# A minibinder against an Actinomycetes thioredoxin family protein

The binder covered a surface of this thioredoxin family protein made up of several strands, a flanking helix and neighbouring loops. The sequence shown may be a single domain of the protein.

Target: MAVDSQMVELGTPAPDFTLPSVTTGEQVSLKDFDDAPALLVVFLSNHCPYVRHLESQLGTVTANLARVGLATVAISSNDVINYPEDAPERLVDQIGRAGFVFPYLYDASQEAARAYRAACTPDFFLYDRGRLLAYRGAMRSGGSP

Starting binder, 63 residues in three helices: MYSDAERRRRERAASEALYRLMGGGPPEEATEEERARPRRAVRSLREQLGDKYDEVLDIFASA

Folding the sequences together gives this model.
Amino acid sequence: MAVDSQMVELGTPAPDFTLPSVTTGEQVSLKDFDDAPALLVVFLSNHCPYVRHLESQLGTVTANLARVGLATVAISSNDVINYPEDAPERLVDQIGRAGFVFPYLYDASQEAARAYRAACTPDFFLYDRGRLLAYRGAMRSGGSP
Amino acid sequence: MYSDAERRRRERAASEALYRLMGGGPPEEATEEERARPRRAVRSLREQLGDKYDEVLDIFASA
């Protein structure tokens, strides 16, 4: 029974991860967010035009959510050979440009992307306090920036 | 601090904003199931966030 559609079933536990922050190099794990009553895990990239279209709004919304306890963590899983704009230093540029205040992690092996069944960027996974999936966003058609 | 009617209005706005931001399209073009998912998620946030729920609704609705 594989769930390999673009939708992961609601109530699915968040997969673990331990990945380096592109800004600090520190390893960040799912359990580092245990005190948050809800957690948004989002797969992002710097090169993606859909991400670029919404990144300022995402930065503002997630910063406001952080002040009230809804934590966000972002993961970039793109191969930097094929997508040099997604190298960790370019993700740092994106953080400054978009006003991201959340940890932005680099998934060099793509193991986190596979575990989450992340298929695109942006790809949003909203988890409840027990880290069960409450909402999975899917990229639909967006405007071209 | 919101009346029941005002909270319901903000819940609807938050659900539409959640879908627009994270569901990948205008809520007007969504199927009934695609609309129902963000509504369920918003309602589940009330239990998770307690006192902070109204602030989260405002954050989504103004995004």

Structures and binding outcomes alike were computed from models of the two proteins together, and none was measured. Each mutant was built on and compared with the baseline, the best design up to that point. All replacements were in the binder.

## The helices facing the target's strands

L18N+Y19L+P38A+A63V came out far behind in the prediction. Binder L18 and P38 had both rested on target Y135, while Y19 and the terminal A63 only grazed the target. The mutant could not be placed reliably. A polar asparagine may suit the aromatic ring less well than leucine, but the four replacements could not be separated.

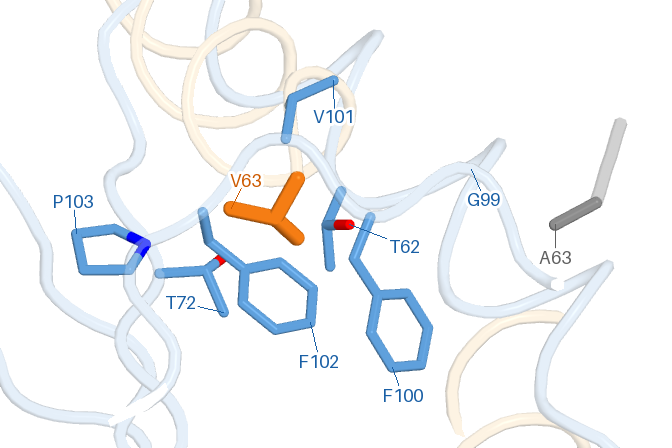
A63V, overlaid on the baseline pose, near target T62, F100 and V101, with the old side chain gray, the new one orange and target residues blue. The close-ups each come from a single predicted structure, whose polar contacts are dashed; the discussion ignores those that don't recur across predictions.

With L18A+L21F, predicted affinity decreased sharply. In helix 1, F21 extended the leucine's contact with target Q57 to L58 and F124. However, A18 no longer reached Y135, and binder M22 left target L40. The extra aromatic packing apparently did not offset these losses.

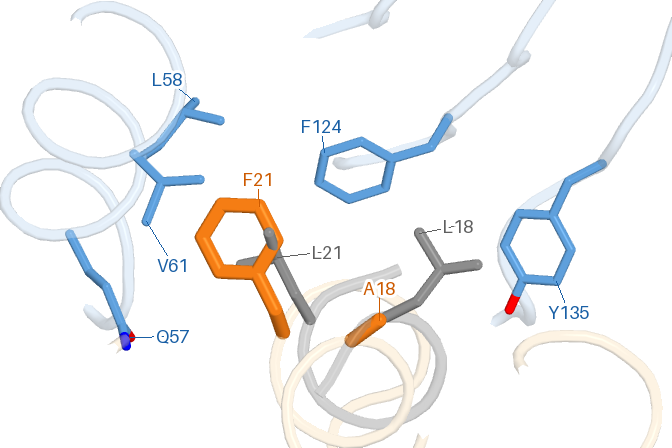
L18A and L21F with target Q57, L58, F124 and Y135.

The predicted effect of L45I+A63P was strongly negative. L45, in helix 2, had lightly touched target A38, L70 and L126. No dependable pose emerged, and the weak original contacts did not explain the drop.

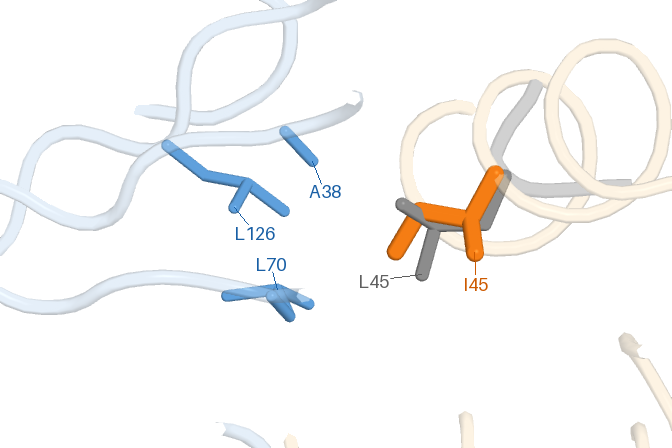
L45I, overlaid on the baseline pose, with target A38, L70 and L126.

L18F+R37D+Q48A+L49M left predicted affinity about unchanged. F18 kept target Y135 and added L126, and D37 still lay against Y135. The longer M49 reached beyond target P37 to V68 and L70. A48 retained a backbone hydrogen bond to target R129 but lost the glutamine's side-chain bond and its packing on D128. Gains and losses may have cancelled, and the starting design remained the baseline.

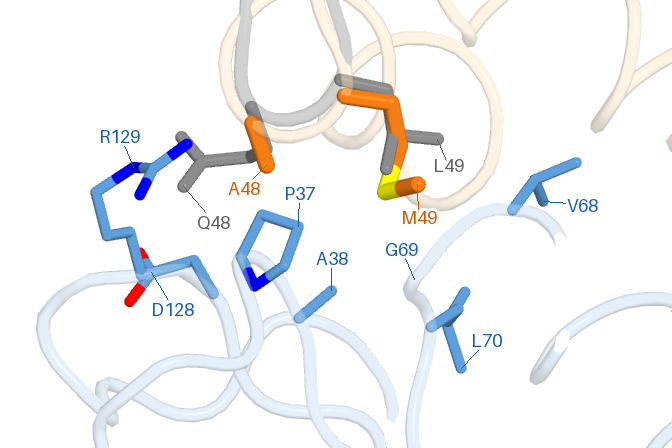
L49M and Q48A with target P37, V68, L70, D128 and R129.

The modelled interaction became much weaker with A41I+A63V. Binder A41 had sat against target Y135, where a branched isoleucine might not fit. That remained an inference, since the mutant had no reliable pose and also altered the terminus.

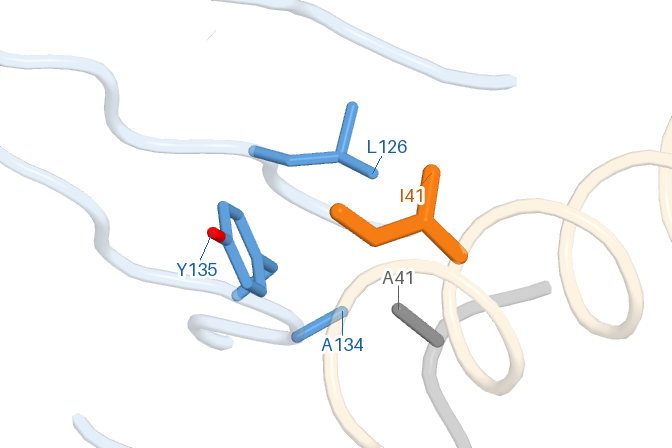
A41I with target L126, A134 and Y135.

## The margins of the site and helix 2

G24L+E55R fell far behind in the prediction. G24, in the loop after helix 1, had made no lasting contact, and E55, in helix 3, had lain against target V68. The binding geometry became uncertain. Either lost glycine flexibility or the charge reversal could have contributed.

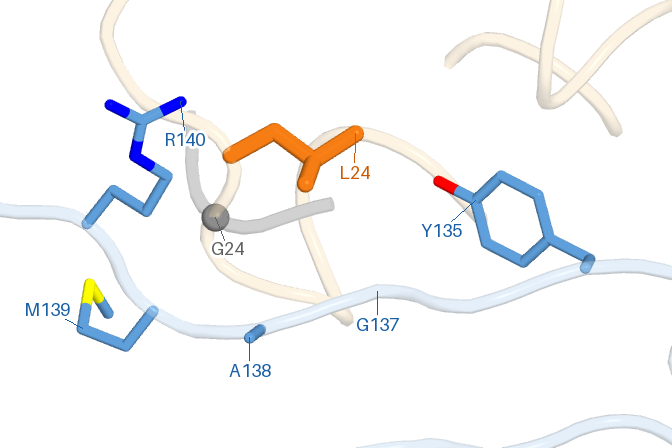
G24L with target Y135, A138 and R140.

Predicted affinity increased with Q48S+K52R. Near the end of helix 2, S48 preserved both kinds of hydrogen bond to target R129 and packed on that residue instead of D128. R52 touched target V68, as the lysine had. Binder L45 now rested on target L126 and D128, and the G24 backbone bonded to target R140. The shorter serine may have let the helix settle closer, although its effect was not isolated. This mutant became the baseline.

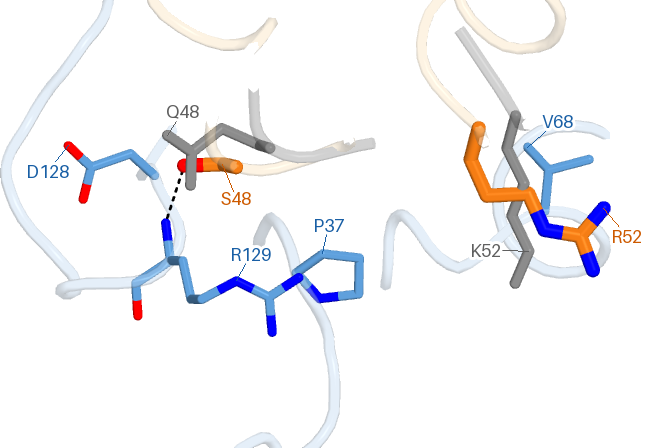
Q48S and K52R with target P37, V68, D128 and R129.

For A41I+L49V, the predicted effect was strongly negative. The original side chains had met target Y135 and P37, respectively, and the mutant yielded no trustworthy pose. This second large drop involving A41I was consistent with crowding at Y135, though shortening L49 could also have mattered.

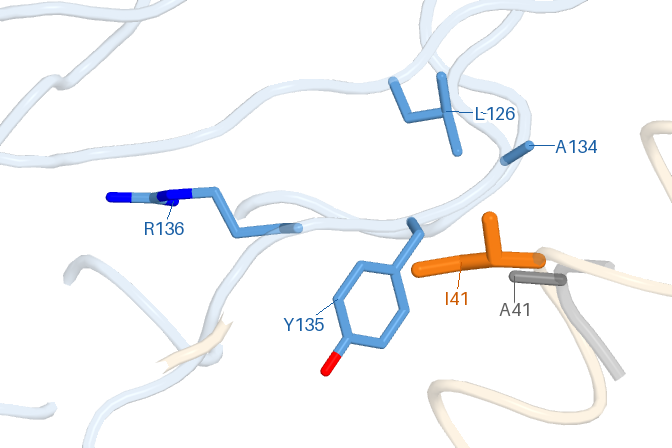
A41I, overlaid on the baseline pose, with target L126, A134 and Y135.

M22T+L49A weakened the modelled interaction. T22 kept target F124 and Y135 and hydrogen-bonded to the tyrosine, but lacked the methionine's reach to L40. A49 lost target P37, which binder S48 picked up, and the bonds from binder Y19 and G24 to target R140 disappeared. New polar contacts seemed a poor exchange for two long hydrophobic side chains.

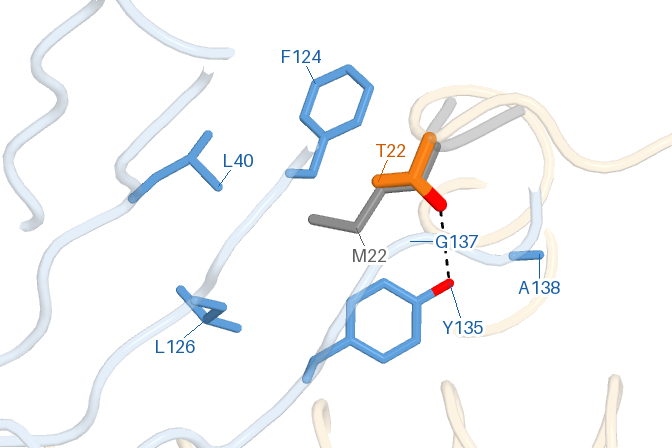
M22T with target L40, F124, L126 and Y135.

## Around target Y135 and R140

E34R+R37W brought a large decrease in predicted affinity. W37 packed on target Y135, which the arginine only brushed in this baseline. However, reversing the charge at binder position 34 removed its salt bridge to target R140, and the Y19 and G24 bonds to R140 vanished too. Repulsion between the two arginines was a plausible cause.

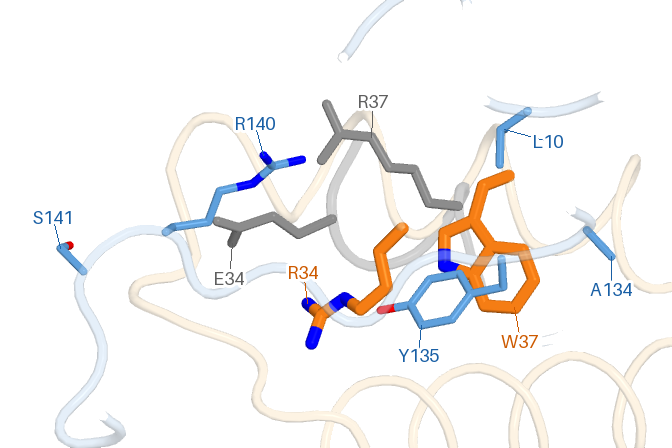
R37W and E34R with target L10, Y135 and R140.

Y19F+S48N came out behind in the prediction. Lacking the hydroxyl, F19 lost the tyrosine's hydrogen bond and packing with target R140, and the G24 bond went as well. N48 kept the hydrogen bonds to target R129 and added contact with D128, so the losses at R140 were the likelier explanation.

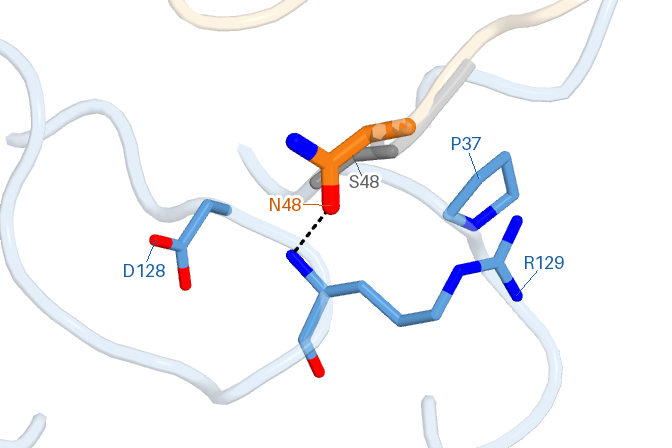
S48N with target P37, D128 and R129.

The modelled interaction grew stronger with G23H+G25A+P38A+I59V. At the end of helix 1, where glycine had made no stable contact, H23 packed on target Y135 and G137 and hydrogen-bonded to Y135 and the A138 backbone. A25 leaned on target R140, although the G24 bond was lost. A38 maintained contact with Y135, and V59 kept target N64 and L65 while binder V56 took over V68. Histidine's ability to both pack and hydrogen-bond offered the most evident explanation, but no mutant tested it alone. All four replacements entered the baseline.

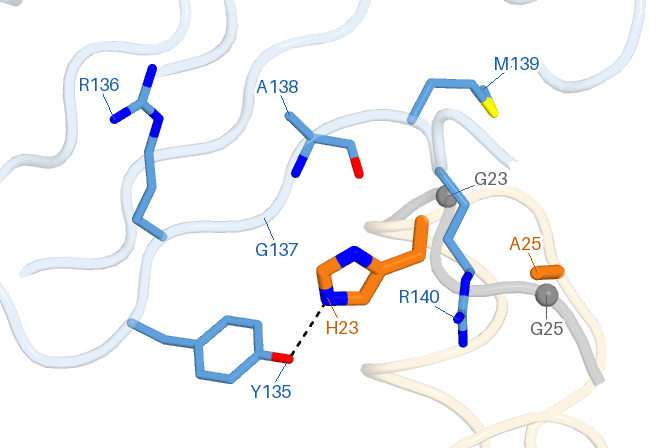
G23H and G25A with target Y135, G137, A138 and R140.

## The connecting loop and its flanking helices

E29F+A30L had a large negative predicted effect. Binder E29 had only skimmed target R140, and neither new loop residue engaged the target consistently. The contacts said little about why, though the mutant removed a negative charge near R140 and probably left hydrophobic groups exposed.

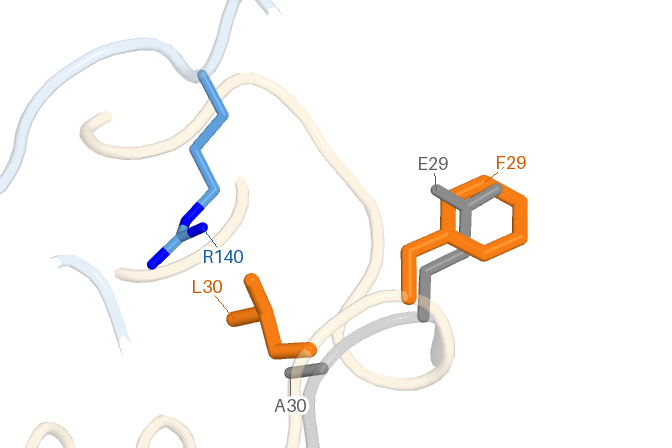
E29F and A30L with target R140.

A17G+E32P came out ahead in the prediction and became the baseline. Neither position, in helices 1 and 2 respectively, held a contact before or after, and binder L21 lost its packing on target F124. The contacts thus did not account for the gain, which may have reflected a change in the binder's own conformation.

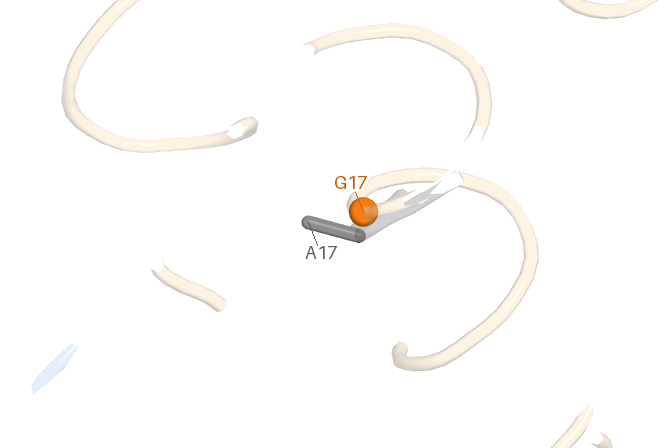
A17G, with no target residue near enough to be drawn.

Predicted affinity dropped steeply with E34H+A38Q. H34 gave up the salt bridge to target R140. Q38 hydrogen-bonded to target Y135, but binder L18 and H23 stopped packing on that ring, suggesting that the larger glutamine displaced them.

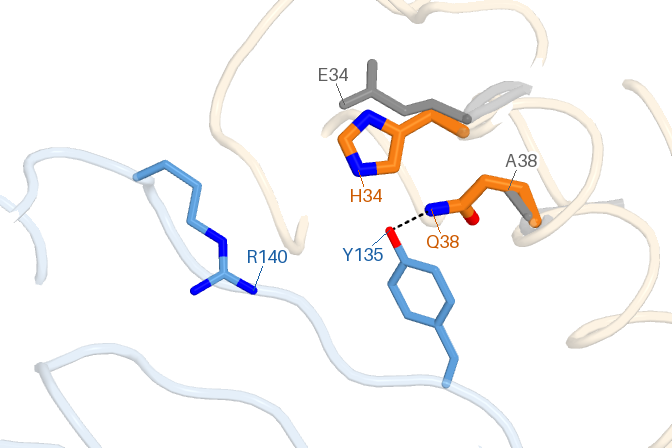
A38Q and E34H with target Y135 and R140.

With A25T+S48M, the modelled interaction was weaker. Binder position 25 made only marginal contact with target R140 in both this baseline and the mutant. M48 packed on target A38 and D128 but lost the hydrogen bonds to R129. Binder M22 and L45 also left target L126, so the methionine may have shifted the helices as well as removing a polar anchor.

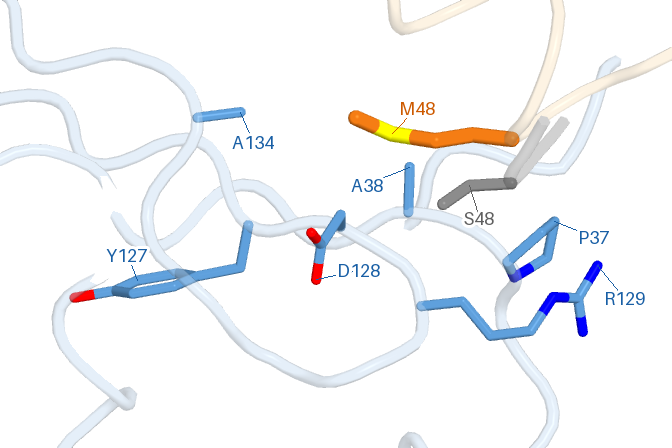
S48M with target A38, D128 and R129.

## The interface as a whole

The best design carried A17G+G23H+G25A+E32P+P38A+Q48S+K52R+I59V. It came out far ahead of the starting binder in the prediction, with a confidently modelled interface.

Final binder: MYSDAERRRRERAASEGLYRLMHGAPPEEATPEERARARRAVRSLRESLGDRYDEVLDVFASA

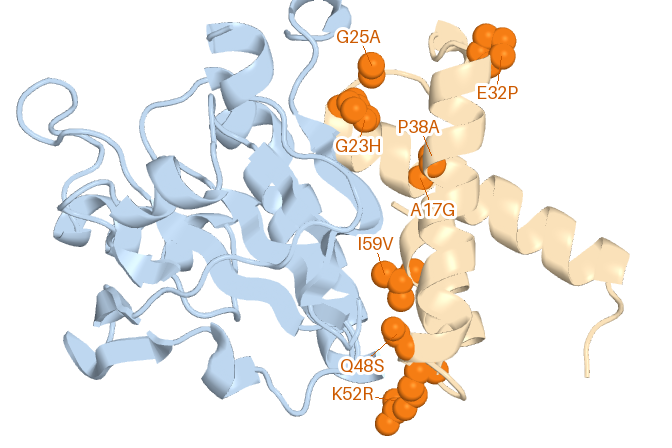
The final complex, with the target pale blue, the binder pale orange and side chains that differ from the start as orange spheres.

Because replacements always came in groups, preferences at single positions were inferences. The predictions favored enclosing target Y135 with a large hydrophobic residue at binder position 18, methionine at 22, histidine at 23 and small alanines at 38 and 41. M22 and L45 covered the adjacent target L126.

At the polar edges, the predictions favored an acidic E34 and the Y19 hydroxyl against target R140, and serine at 48 bonding to target R129. Leucine, or possibly methionine, at 49 suited target P37. In helix 3, the hydrophobic V56, V59 and F60 covered target L65, V68 and L70, while R52 bonded to the R67 backbone.

The predictions disfavored mutants that enlarged the alanines at 38 or 41, shortened the hydrophobic side chains at 18, 22 or 49, gave up polar bonds to target R140, or put large hydrophobic residues in the connecting loop.